A nanobody against a Mesorhizobium hemerythrin-like protein

The starting design is a 119-residue nanobody (VHH) that sits on a largely helical surface of a hemerythrin-like domain-containing protein from an unclassified Mesorhizobium.

Target sequence: MARIGTGYGGDTERLASAPGDPLILLRTVHAAKLALCDRLEAIADGLPADVSGSECEAVARAVVPLLENAHRFEESVVFPLCERLYPGSLAVAGSLERLAGEHREDASYGEEVAEALLQVGEARPMPGAEALGFMLRGFFGSLRRHIAFEQDFVAMIAETARLGGR

Starting design: QVQLVESGGGLVQAGGSLRLSCAASGSIFSISSLGWYRQAPGKQRELVAAIFRGSHTSYADSVKGRFTISRDNAKNTVYLQMNSLKPGDTAVYYCNLFPLPLRERYSYWGQGTQVTVSS

A model of the two together, with the target as the first chain:
């Protein structure tokens, strides 16, 4: 167990200092969302002709559960931690409320994406390929921007709390 | 079946604004996603804006920040507010169902509404 500067330890509670740390888990959650974005982008890049129905189905079935699980963790573990580090901050509360709102919007959009991907059939050229591409690129673009803001916000909160002694 | 009628086009000076309307008839309007498309002379029809479930919107890069799509379910109407118009926005504008059901992308297109932007 390292006590000074760079170690992980059971007696030190820091946002990024130990295995099982919420910030370490958050990075895993964000990596999973970004991997989903990469799969969606690959589908969009392959339209209209080079698209796998089985990949579309696999991604369609993954989108909603992945977002639900991620949002639950972020809102029940990470966001309360941010609030505890800056109790009473209207700025922190406002940013967390914005992030939670974006979670609900992304969840609704993700449901529509999943429904559309399940409609990808065997007919070629695929009907509605331009529309599907537009939907997919809008979705993964929005999700990537959301993740980037959440990463930066949480990192800033953790770093500022560490530097200020809390 | 849903019928979609475009209106609100016209001649406008560069930098000006215009609001297009897409009036729908039919029972599925409030749950349908819709898109605005445009076709310039000699070019293929392109999708420029869409409104999805959860009131999410998406825009082509060429119009992002200038165009706003919105929906009024009480009036069965989708709007396209076009600001800071450029001569390159000159086209016939169409609305159509988007993206569910995808198969209806083969549906008949209406006559559209002409937008002409002069410099």

All structures and outcomes here are computed, not measured, and real binding may differ. Numbering is sequential along each chain.

In the binder's CDR2, Phe52 rests on target Tyr109, Glu112 and Met135, Arg53 pairs with target Glu115, and His56 meets target Glu105 and Tyr109. CDR1 Ser33 hydrogen-bonds to target Glu112, framework Leu47 lies against target Glu130 and Phe134, and CDR3 adds nonpolar contacts through Phe98 and Leu100.

Trial 1. H56Y, L100R and L102H replace the histidine bonded to target Glu105's backbone and two CDR3 leucines, one on target Ala116 and one grazing Gln119. They leave the nanobody a far weaker predicted binder than the start. The variant cannot be placed reliably, so no contacts explain the loss.

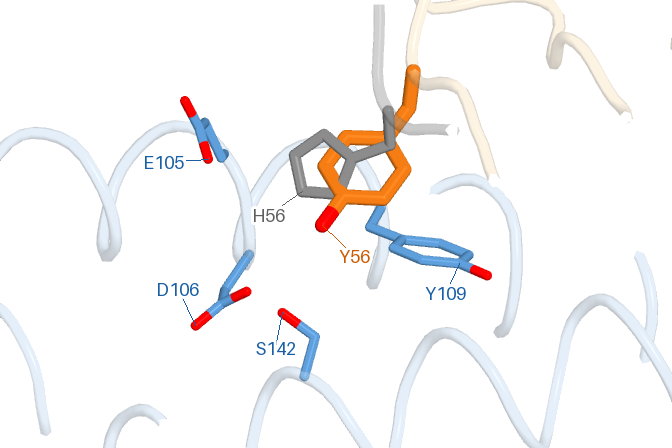
H56Y near target Glu105 and Tyr109, with the old side chain gray, the new one orange and target residues blue. Here and below, any dashes link polar atoms that lie close in one sampled model; the text follows the consensus of the predictions, so the two can differ.

Trial 2. S58N and Y59W alter CDR2, where Ser58 lies on target Phe134 and Tyr59 only brushes it. Affinity is estimated to be higher than that of the running best, and both mutations are kept. Asn58 hydrogen-bonds to the Phe134 backbone and reaches target Gly138, while Trp59 stays peripheral. The longer polar side chain at 58 may help, though neither mutation is tested alone.

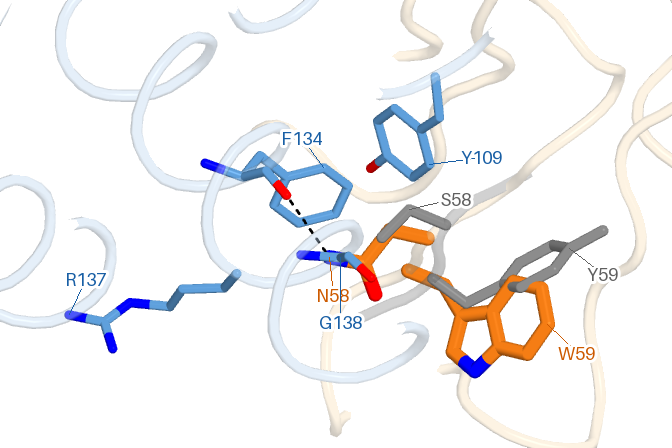
S58N and Y59W near target Phe134 and Gly138.

Trial 3. F98L, L100R and Y106P change CDR3. Phe98 covers target Ala131, Phe134 and Met135, Leu100 touches target Ala116, and binder Tyr106 has no lasting contact. Set against the running best, the variant's predicted binding is superior, and all three carry forward. Leu98 retains only Ala131, Pro106 stays off the target, and Arg100 forms salt bridges with target Glu112 and Glu115. Binder His56 also gains a hydrogen bond to target Ser142. Matching the acidic patch plausibly outweighs the lost packing, but the mutations' shares are unknown.

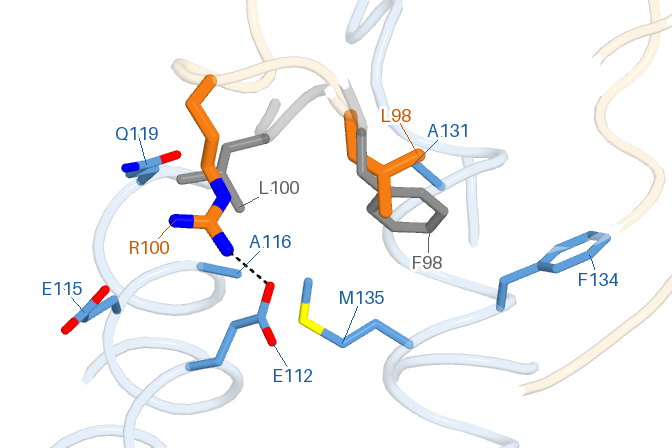
L100R and F98L near target Glu112, Glu115 and Ala131.

Trial 4. R53S, G54L and L102I replace the arginine paired with target Glu115, a CDR2 glycine skimming target Glu105 and Ser108, and a leucine now nestled among target Gln119, Val120, Met126, Gly128 and Leu132. Predicted binding trails the running best by a wide margin. Ser53 keeps the backbone hydrogen bond to target Glu112 but loses the salt bridge, Leu54 finds no steady partner, and Ile102 shifts toward target Ala123. The missing charge is one likely cost.

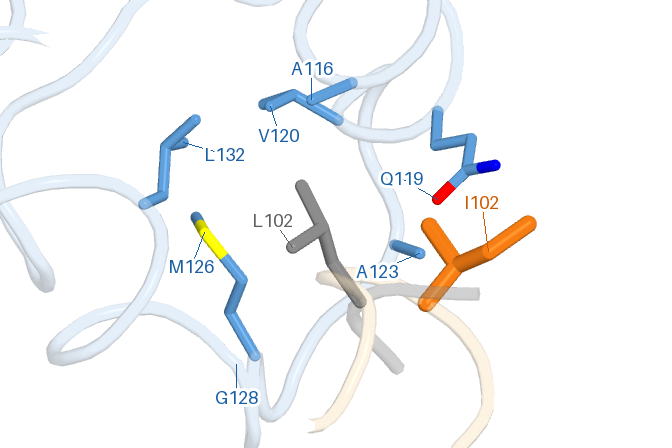
L102I near target Gln119, Val120 and Met126.

Trial 5. L102G, R103G and S107D remove that same leucine and an arginine touching target Ala123 and the Gln119 backbone, and change a CDR3 serine without steady contact. The set is predicted to help binding and joins the running best. Both glycines merely graze the target and Asp107 stays clear, while binder Arg100 gains a hydrogen bond to Gln119. Contacts explain little here; a more flexible loop may seat Arg100 better.

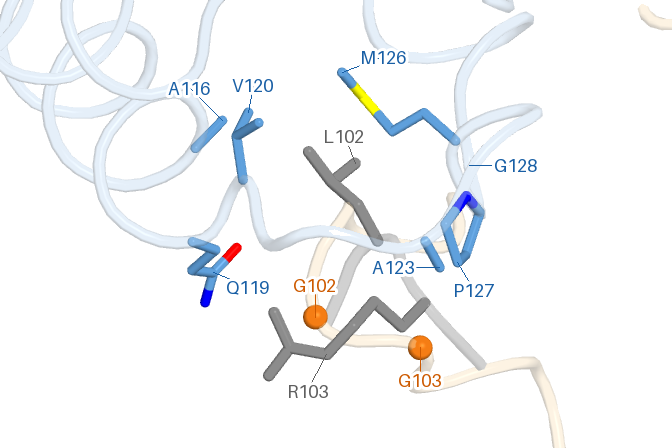
L102G and R103G near target Gln119, Ala123 and Pro127.

Trial 6. S33Y, R100N and P101I replace the serine bonded to target Glu112, the arginine bridging Glu112 and Glu115, and a CDR3 proline against target Ala116, Gln119, Val120 and Met126. They leave a much weaker binder in the prediction. Tyr33 meets target Met135, Asn100 hardly engages, and Ile101 moves toward target Gly128 and Leu132. Binder Phe52 also loses target Tyr109 and Glu112. Stripping partners from the acidic patch probably contributes.

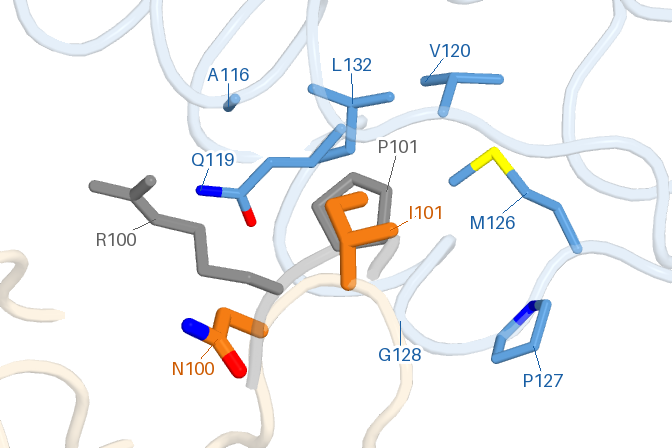
P101I and R100N near target Gln119, Gly128 and Leu132.

Trial 7. H56L, N58L and P99L introduce three leucines. His56 now hydrogen-bonds to target Asp106 and Ser142, Asn58 bonds to target Phe134's backbone, and Pro99 rests on target Gly128 and Ala131. Estimated affinity is far lower than that of the running best, and no dependable pose emerges. Leucine side chains cannot supply those hydrogen bonds, which may matter, as may a change in CDR3 shape.

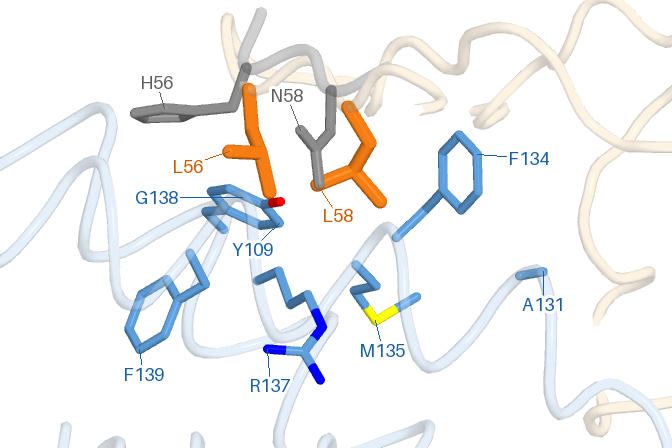
H56L and N58L, laid onto the earlier pose, near target Tyr109 and Phe134.

Trial 8. H56Y, N58S and P101A revisit those two hydrogen-bonding CDR2 residues and the proline beside target Val120 and Met126. Against the running best, computed binding is greatly inferior. Tyr56 still bonds to target Asp106 but not Ser142, Ser58 loses target Gly138, and Ala101 holds only target Ala116. Binder Arg100 also loses its bridge to target Glu112. Several small losses may add up.

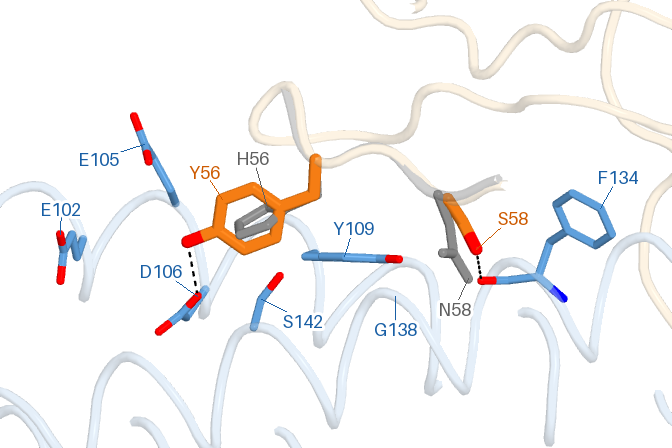
H56Y and N58S near target Asp106, Phe134 and Ser142.

Trial 9. R53K and R100Y exchange both arginines facing target Glu112 and Glu115. Modelled binding falls far behind the running best. Tyr100 hydrogen-bonds to Glu112 and spreads over target Ala116, Ala131, Leu132 and Met135, but neither it nor Lys53 forms a salt bridge. Added nonpolar contact seems a poor substitute for charge pairing here.

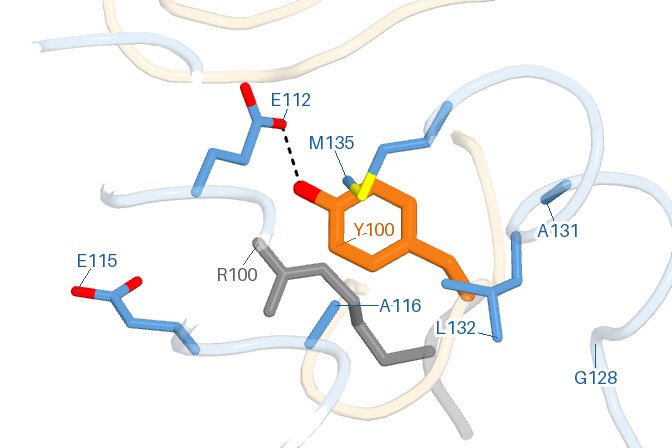
R100Y near target Glu112, Leu132 and Met135.

Trial 10. H56K and P101L replace the histidine bonded to target Asp106 and Ser142 and the proline reaching target Val120 and Met126. The pair is predicted to hurt binding. Lys56 gains salt bridges to target Glu105 and Asp106, but Leu101 slides toward target Gly128 and Leu132, and binder Arg100 loses its bonds to target Glu112 and Gln119. Unsettling CDR3 may cost more than the new bridges return.

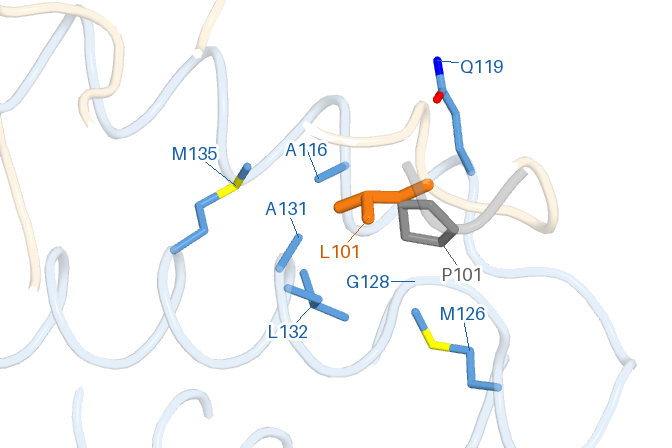
P101L near target Ala116, Gly128 and Leu132.

Trial 11. N58V and R100H change the asparagine bonded to target Phe134's backbone and the arginine spanning target Glu112 and Glu115. They leave the nanobody a weaker predicted binder than the running best. Val58 preserves the packing without the hydrogen bond, and His100 keeps only a bond to target Gln119. Either polar loss could be responsible.

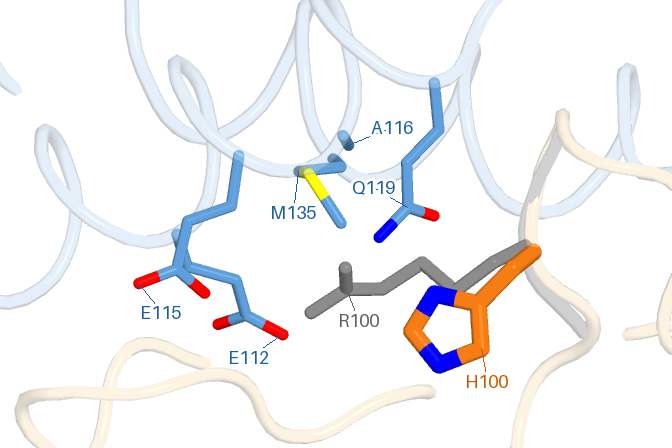
R100H near target Glu112, Glu115 and Gln119.

Trial 12. N58D, L98I and R100F alter those same two positions plus the leucine on target Ala131. Affinity is estimated to be far below that of the running best. With no trustworthy pose, the cause is uncertain, though adding an acid and removing a base should suit this acidic surface poorly.

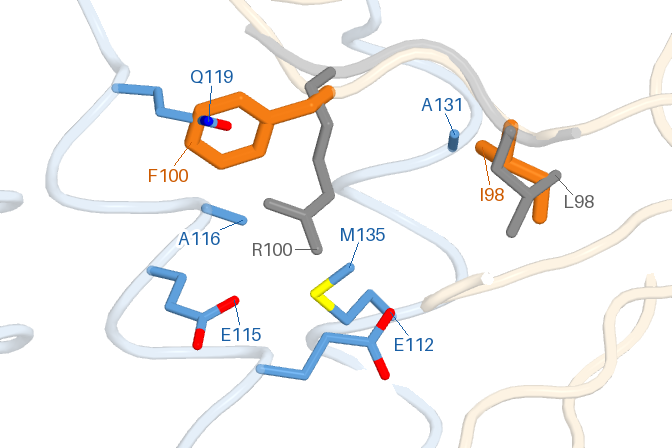
R100F and L98I, laid onto the earlier pose, near target Glu112, Glu115 and Ala131.

Trial 13. F52L and P101L replace the aromatic ring among target Tyr109, Glu112, Phe134 and Met135 and the proline beside target Val120. Compared with the running best, predicted binding is far inferior. The variant has no reliable placement. Since P101L retains a pose in trial 10, loss of the broad Phe52 ring is suspect, though not isolated.

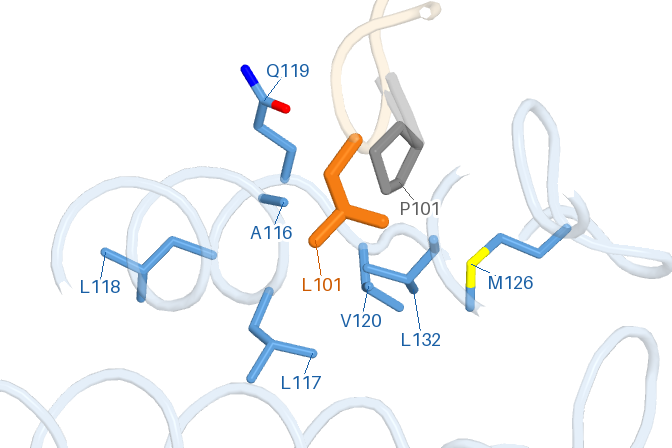
P101L, laid onto the earlier pose, near target Ala116, Val120 and Met126.

Trial 14. R53M, L98M and R100K replace both arginines paired with target Glu115 and the leucine on target Ala131. Computed binding lags far behind the running best. Met53 keeps just its backbone bond to target Glu112, Met98 still meets Ala131, and Lys100 bridges only Glu115. Lysine's compact charged tip may span two carboxylates less readily than arginine's broad one, compounding the lost charge at 53.

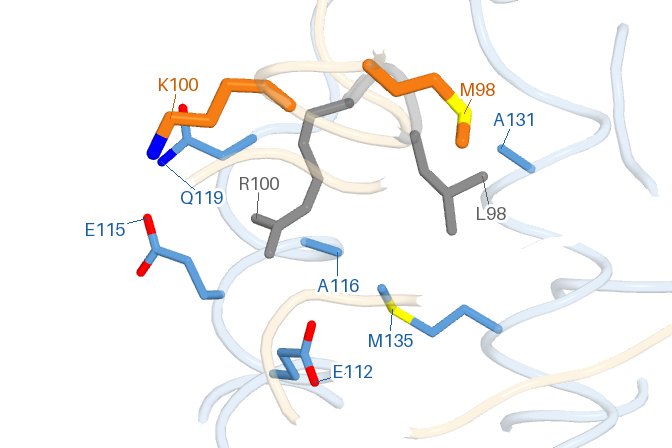
R100K and L98M near target Glu112, Glu115 and Ala131.

Trial 15. A50T, G54N and R100K change a CDR2 alanine brushing target Phe134, the glycine near target Ser108, and the doubly bridging arginine. The combination is expected to hurt binding relative to the running best. Thr50 settles on Phe134 and Asn54 hydrogen-bonds to target Ser108 and Glu112, but Lys100 forms no salt bridge, and binder Ser33 and Phe52 lose Glu112. Positive charge alone again appears insufficient at 100, although the CDR2 mutations may share the cost.

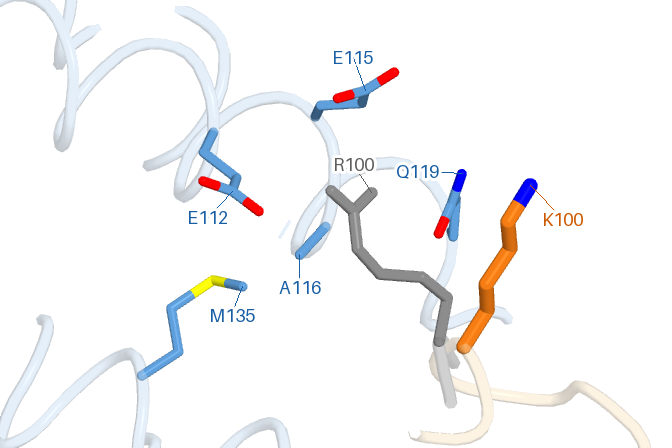
R100K near target Glu112, Glu115 and Gln119.

The overall best comes from trial 5 and carries S58N, Y59W, F98L, L100R, L102G, R103G, Y106P and S107D. It is predicted to bind far better than the start, with a confidently modelled interface.

Final design: QVQLVESGGGLVQAGGSLRLSCAASGSIFSISSLGWYRQAPGKQRELVAAIFRGSHTNWADSVKGRFTISRDNAKNTVYLQMNSLKPGDTAVYYCNLLPRPGGERPDYWGQGTQVTVSS

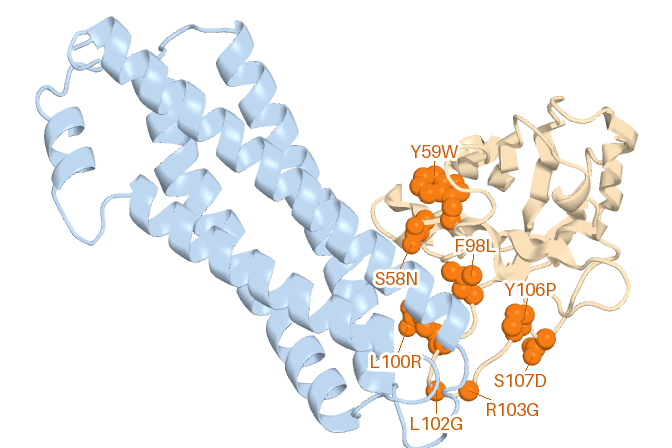
The final complex, with the target pale blue, the binder pale orange and side chains that differ from the start as orange spheres.

The predictions favor arginines at binder positions 53 and 100, facing target Glu112 and Glu115, with Ser33 adding a hydrogen bond. In CDR2 they favor aromatic Phe52 against the target's Tyr109, Phe134 and Met135, flanked by the hydrogen-bonding side chains of binder His56 and Asn58. Binder Leu47, Leu98 and Pro99 supply nonpolar contact around target Ala131, while Pro101 fits against target Val120 and Met126. Binder positions 102 and 103 can do without side chains.

Because mutations always come in groups, these preferences are inferences. They argue against replacing either arginine, even with lysine, against changing Phe52 or Pro101, and against making 56 or 58 nonpolar. New contacts elsewhere bring no predicted benefit in variants that lose salt bridges to the target's Glu112 or Glu115.